# Designing a minibinder against COBW domain-containing protein 2

The target is COBW domain-containing protein 2 from Ecdysozoa.

Target sequence: MGDSDDDCPQLVSSATLTTEDAPSLPSKEGGARSGKVPVSIITGQLGSGKSTLLNYILTEEHSKKIAVILNEFGEGNVEEKSLNVGKEGALYEEWMELRNGCLCCSTKDNGVRAIETLMEKKGKFDYILLETTGLADPSPIASIFWMDDELGSDLYLDSIITLFDGKYGLSALEKQDSSEKVFIKQIACADVILLNKVDLLAGPSEQERVQGQLQAINGSSRIIPTSRGKVDLDLILDLNAYSDFSSVSLPSKLSELPTNPDHLKDISTVTLRYPKAVELKKVELFLQYLLWEKKRLTAQEGMEVWRVKGLITLDDDDSKKVIIQGVHDTYDTYPTNTDTQSESPSLLVIIGKHLVMDELQSAFNRILESS

Starting binder sequence: MIKKVEFLADLDKKTREVIAKTTYDDGTVYIDKYSESAVRMMMKVSGNTKNQIKDPTKLKGKSIEF

The two are predicted to dock like this:
């Protein structure tokens, strides 16, 4: 057994020694998020494995100092919050420091107050994970990072991570009741789906079927199979999910998505493209119609937009790129670091219900080309 | 383009929606309902002190100009 062949044992504090705080360039363009702490929202159905993942993070040694906000109603089962993070058998609502350097707090609400009190400990954490209840639409909490000026000055939303029960999660989508809509929105808002419990599936074809149904709802998310809630944290933290479209599935071909049940057939992901550099104001006008004035874009009744992601190439002198993110009726835009490579097309990914690709693409082109 | 949104009522406390008259640059006018989050986003996007509405539950008679 290799003595002293330890991988950064006890070097959590030497995160300051992370090889490289490099004198990467302290550019103002990269500074839109410079100095801000990333936040990931952890969501998913009751029983999907959120508690197991979060307990793993809170108890295992790793190099990140993560502040975790547990939701008292998140899993709602015997294992929920059974990790006694400071007193035997009791949940704490104040911040506690754990042996691995993580901070933990439990909340009964959406976690915003816990985040506000956490900011008094700035410097003691590098990342925030926010657990939602299994019955929560993640959209309202996701939007606070651009709608609340105080939080947005210190924090940014890195990703929405949805845990999905690979064995039983599809049956919850088939129930056709009000909770079904919440579960669908958890999938639709995800930047990463952790497809959990894959060890319980009968074989690779069943896993492929589940993944295909998830992709039919959300063609932009990365799906990572997991079991027992264990996952390499590098796969779920610091994803920069809104600036890297390489993981977005582009359904330029209909590829053989599994047949959705009839009640899910109106849910889709559409990707709008525009090959030339554009004015940001025109993209914002399109977004405002898409989110607030849908009748200006489509004759289709009942269009709902749940998630928007975009990477836009601007027509200004520096060929800058702007990231768009949106949930529900809100959106945010912010610049990305632009290398000087050739321009790439602008992309806008929309996830929702009753989306008519041809009408949306035509309206996008028309608005971008207007004088 | 949206030119102005004029609120015809306060935010409905059950639905969290508000009825407003929206005027566009071409003179077209619609009356429609907007969610509280849409109204907050409109205030943010329109972006200056003349559009500040300090209590979004008290919208009647106020407007946002873009």

All structures and binding changes described here are computational predictions rather than experimental observations.

## Round 1

What does p.Ala38Glu, in the binder's first helix, do to predicted binding?

Result: It is expected to hurt greatly. Ala38 rests against target Trp292 and Asp329, whereas the glutamate variant cannot be placed reliably. A longer side chain probably lacks room here, and its charge may also repel Asp329.

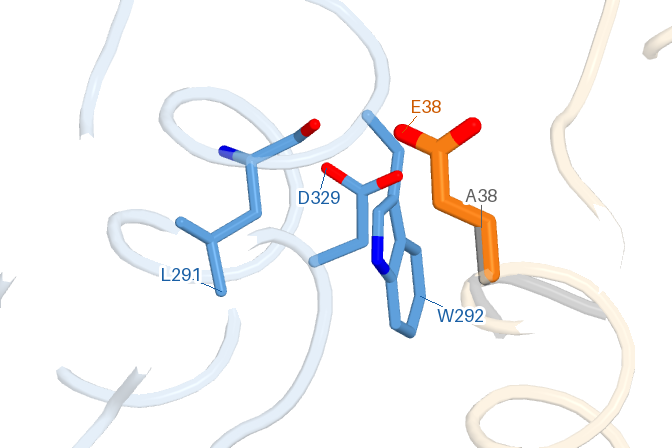
The p.Ala38Glu variant is overlaid on the earlier pose, with the old side chain gray, the new one orange, and target Leu291, Trp292 and Asp329 blue. Throughout, dashed lines are the polar contacts of just the one model drawn; a bond that most other predictions lack is treated as absent in the text.

## Round 2

How does the starting design respond to p.Met41Tyr, one helical turn along?

Result: The predicted effect is strongly negative. Met41 nestles among target Met147, Trp292, Thr330 and Tyr331, and no dependable pose emerges with tyrosine. Flexible methionine may follow contours that a rigid ring cannot.

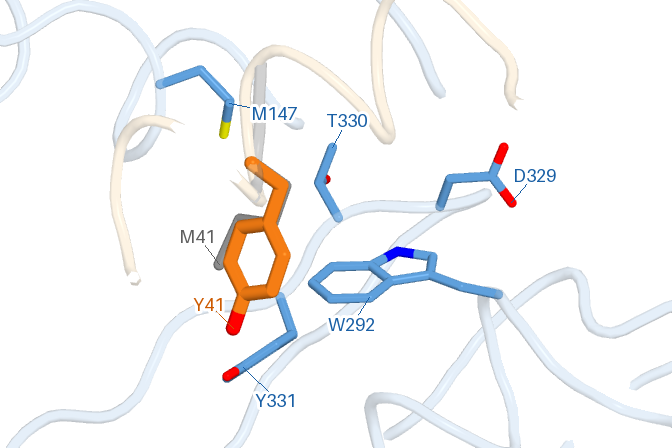
The p.Met41Tyr variant is overlaid on the earlier pose beside target Met147, Trp292, Thr330 and Tyr331.

## Round 3

What happens when p.Ala38His puts a ring on the helix?

Result: The variant is predicted to bind far more weakly. Alanine's fit against target Trp292 and Asp329 gives way to an uncertain pose. Histidine lacks glutamate's negative charge, so bulk is the likelier shared problem.

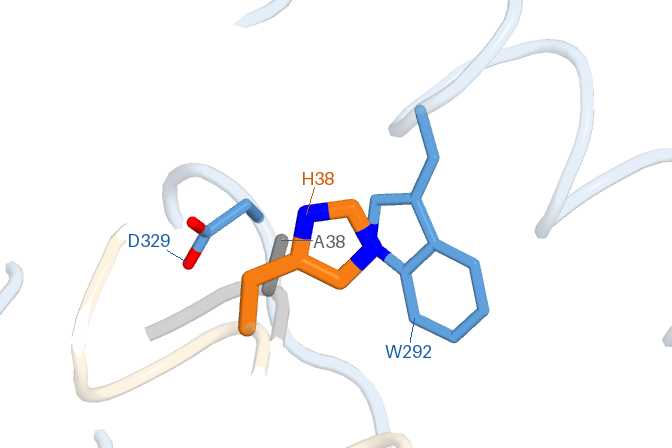
Binder p.Ala38His is shown with target Trp292 and Asp329.

## Round 4

On the binder's third strand, p.Asp32Asn trades an acid for an amide. What follows?

Result: The substitution is expected to help, and this design replaces the start as the reference. Asp32 forms a salt bridge with target Lys295 but lies near the negative target Glu293. Asn32 instead hydrogen-bonds to Glu293, which also gains a contact with binder Ile2. Relief of repulsion apparently outweighs the lost salt bridge.

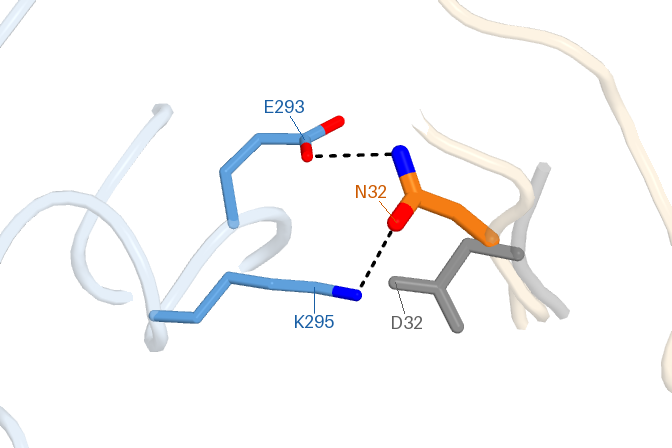
Target Glu293 and Lys295 appear beside p.Asp32Asn.

## Round 5

With Asn32 retained, how does p.Tyr30Gln on the same strand fare?

Result: Predicted binding is about the same, and the reference keeps Tyr30. Both side chains only graze target Arg296, although the pose shifts. The ring seems to contribute little in this design.

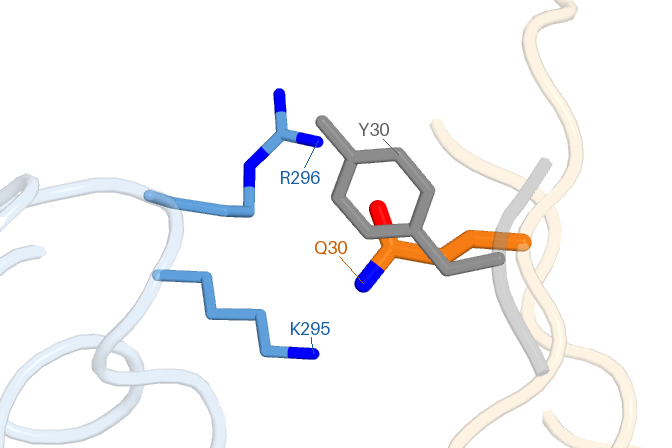
Binder p.Tyr30Gln is drawn with target Lys295 and Arg296.

## Round 6

What comes of placing a positive charge on the helix with p.Ala38Arg?

Result: The predicted effect is large and negative. Ala38 touches target Trp292 in the reference, while the arginine variant has no trustworthy placement. Any attraction to target Asp329 presumably cannot offset the added bulk.

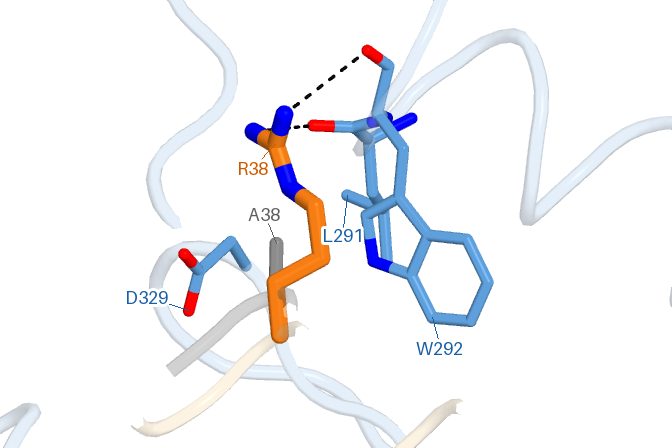
Target Leu291, Trp292 and Asp329 accompany p.Ala38Arg.

## Round 7

Farther along the helix, how does p.Lys44Tyr compare with the reference?

Result: It is predicted to bind much more weakly. Lys44 hydrogen-bonds to the backbone of target Trp146. Tyr44 gives up that bond and leans on target Met147, as binder Arg40 now does too. The added packing seems a poor substitute for lysine's polar contact.

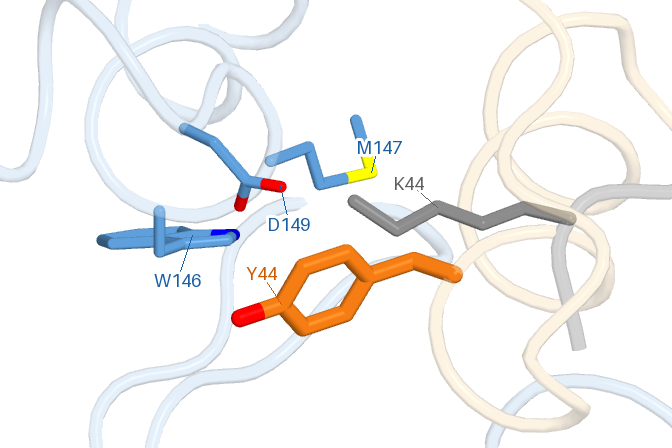
Binder p.Lys44Tyr appears with target Trp146, Met147 and Asp149.

## Round 8

What is the effect of p.Ala38Leu, which keeps this helix position nonpolar?

Result: Leucine is expected to hurt badly. It contacts target Trp292, as alanine does, and also reaches Asp329. Binder Ser37 gains a hydrogen bond to Asp329 and binder Val45 meets Trp292, but binder Tyr34 loses its packing against that tryptophan. Extra bulk may disturb the surrounding fit even while adding contacts.

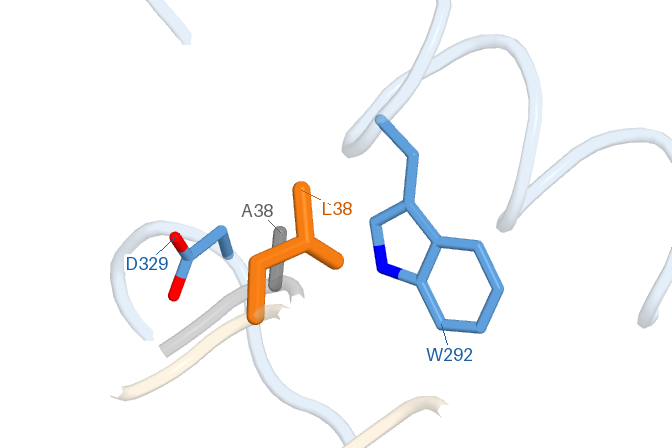
Target Trp292 and Asp329 are drawn beside p.Ala38Leu.

## Round 9

How does p.Ala38Glu behave now that the binder carries Asn32?

Result: The predicted effect is again strongly negative. Where alanine lies against target Trp292, glutamate leaves the binding arrangement unresolved. Removing a charge on the strand apparently makes no room at the helix.

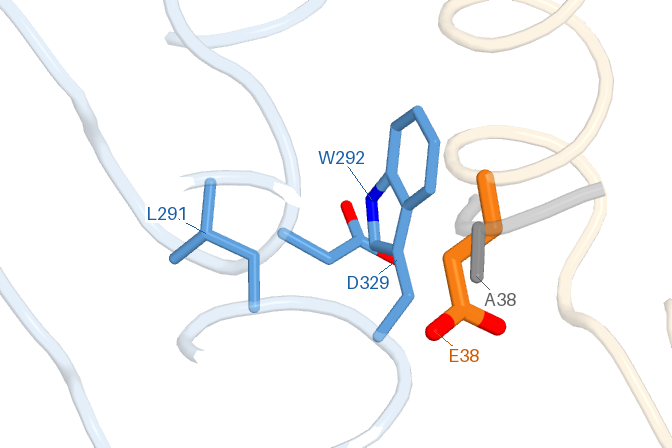
Binder p.Ala38Glu is shown near target Leu291, Trp292 and Asp329.

## Round 10

What does p.Tyr34Trp do by enlarging an aromatic side chain on the third strand?

Result: Much weaker binding is predicted. Tyr34 contacts target Trp292 and Glu293 and hydrogen-bonds to the latter, while Trp34 keeps only the Trp292 contact. Binder Tyr24 also loses its bond to Glu293, though binder Ser37 gains one to target Asp329. The larger ring may unsettle neighboring polar contacts.

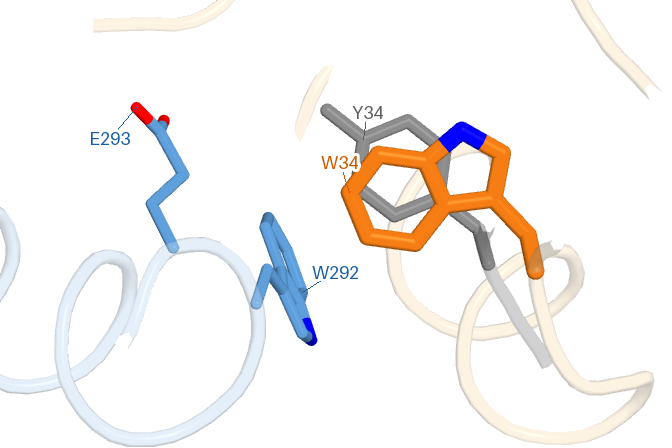
Target Trp292 and Glu293 appear with p.Tyr34Trp.

## Round 11

How does the same exchange fare on the second strand, as p.Tyr24Trp?

Result: This variant is predicted to bind more tightly and becomes the reference. Trp24 preserves tyrosine's packing against target Glu293 and Arg296 and its hydrogen bond to Glu293, and also reaches target Tyr289. The indole probably suits this site because it covers more surface while still donating a hydrogen bond.

Other binder residues adjust. Tyr30 gains packing against Glu293 and a hydrogen bond to Arg296, and Ile2 moves from Glu293 to target Trp292. Hydrogen bonds from binder Tyr34 to Glu293 and from the binder's Met1 backbone to Tyr289 disappear.

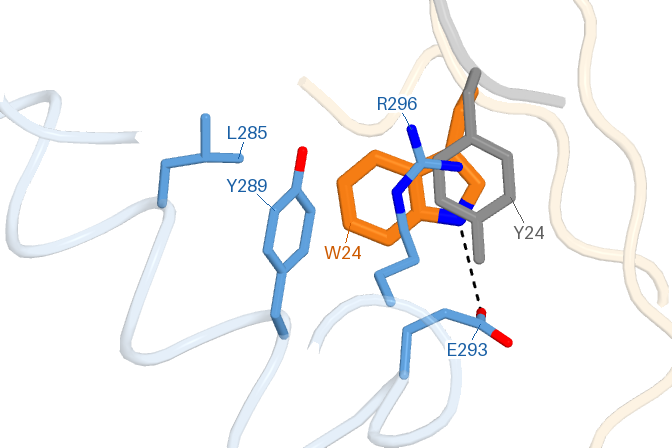
Binder p.Tyr24Trp is drawn with target Leu285, Tyr289, Glu293 and Arg296.

## Round 12

With Trp24 and Asn32 in place, what does p.Arg40Phe on the helix change?

Result: The predicted effect is roughly neutral, so Arg40 stays. Either residue merely brushes target Met147, suggesting that this position lies at the edge of the interface.

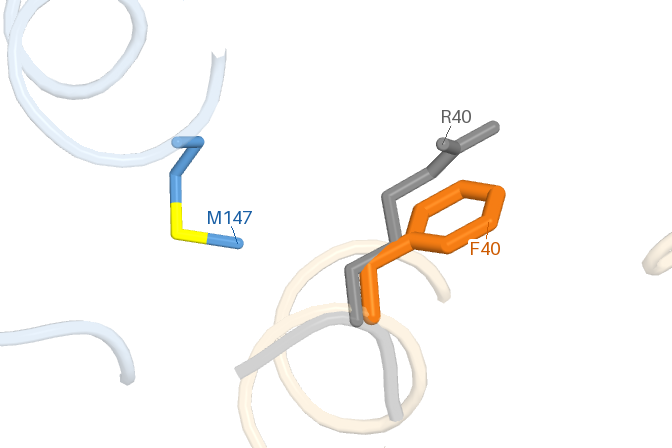
Target Met147 is shown beside p.Arg40Phe.

## Round 13

What happens when p.Asn32Glu returns an acid to the third strand?

Result: It is expected to hurt severely. Asparagine's hydrogen bond to target Glu293 is replaced by packing that brings like charges together. Binder Trp24 loses its bond to Glu293, and binder Tyr30 its bond to target Arg296.

Salt bridges form from Glu32 to target Lys295 and from binder Lys44 to target Asp149, and binder Tyr34 regains its Glu293 bond. Repulsion and the lost bonds probably outweigh these gains.

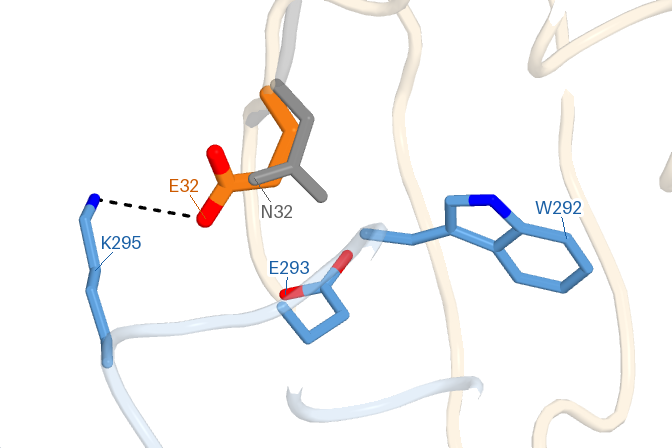
Binder p.Asn32Glu appears with target Trp292, Glu293 and Lys295.

## Round 14

How does p.Tyr34Trp perform in a reference that carries Trp24?

Result: Once more, binding is predicted to be far weaker. Both rings lie against target Trp292, but binder Trp24 loses its hydrogen bond to target Glu293 and binder Ala38 parts from target Asp329. Binder Thr28 gains a bond to target Arg296. Tyr34 has no Glu293 bond to lose here, so a disturbed fit better explains both tryptophan rounds.

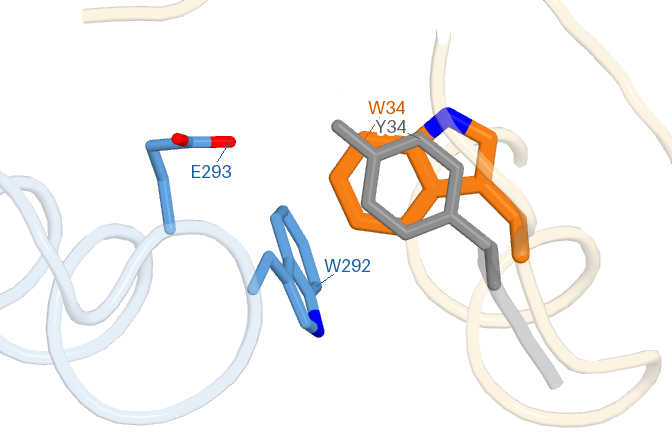
Binder p.Tyr34Trp is shown with target Trp292 and Glu293.

## Round 15

What does p.Asn32Tyr, a larger uncharged residue on the third strand, bring?

Result: The predicted effect is sharply negative. Tyr32 contacts target Trp292 and Glu293 and hydrogen-bonds to the Trp292 backbone, but forfeits asparagine's bond to Glu293. Binder Trp24 also loses its Glu293 bond, while binder Tyr30 loses packing against target Lys295 and its bond to target Arg296. The ring likely disrupts a network that the compact amide supports.

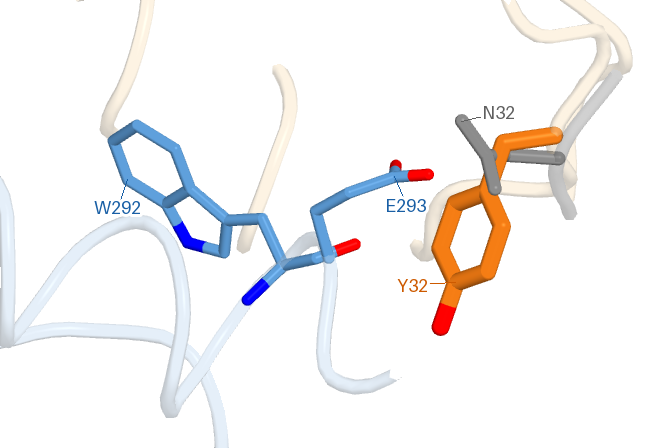
Target Trp292 and Glu293 accompany p.Asn32Tyr.

## Round 16

How does p.Ser35Asn, farther along the third strand, affect the design?

Result: It is expected to help and is carried forward. Asn35 keeps serine's hydrogen bond to target Asp329, and adds packing against target His328 and a bond to its backbone. Binder Tyr34 gains a bond to the backbone of target Trp292. Binder Ser37 and Ala38 lose their contacts with Asp329, and binder Val45 leaves target Tyr331. The amide's ability to engage both loop residues may more than compensate.

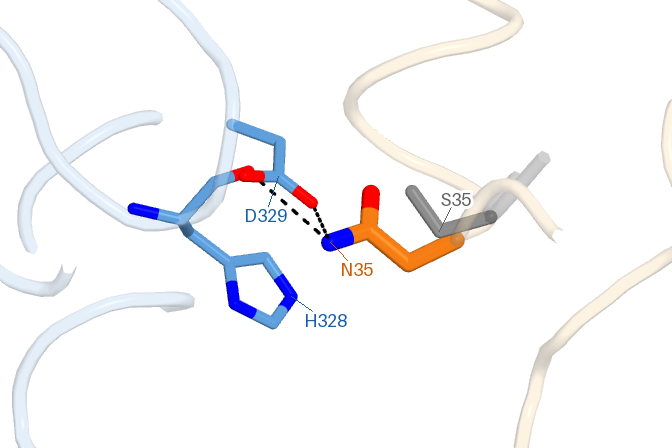
Binder p.Ser35Asn is drawn with target His328 and Asp329.

## What the predictions favor

The best design overall combines p.Tyr24Trp, p.Asp32Asn and p.Ser35Asn. It has a confidently modelled interface and is predicted to bind far more tightly than the start.

Final binder sequence: MIKKVEFLADLDKKTREVIAKTTWDDGTVYINKYNESAVRMMMKVSGNTKNQIKDPTKLKGKSIEF

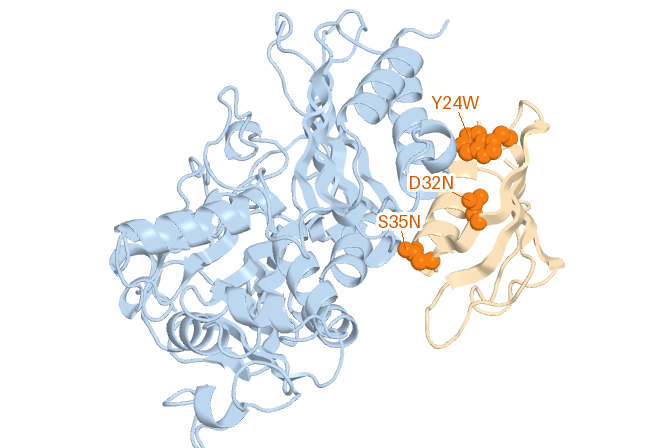
The whole final complex shows the target in pale blue and the binder in pale orange, with side chains that differ from the start as orange spheres.

The predictions favor close packing around target Trp292, supplied by binder Ile2, Tyr34, Met41 and Met42, although Ile2 and Met42 are never varied. Beside target Glu293 they favor neutral hydrogen-bond donors: a broad tryptophan at binder position 24 and a compact asparagine at 32. Asparagine at 35 suits the target's His328–Asp329 loop, and lysine at 44 pairs with the target's Trp146 backbone and Asp149. Binder positions 30 and 40 tolerate the substitutions tried, without predicted gain.

In the binder, the predictions argue against enlarging Ala38, placing an acid or tyrosine at 32, using tryptophan at 34, or putting tyrosine at 41 or 44.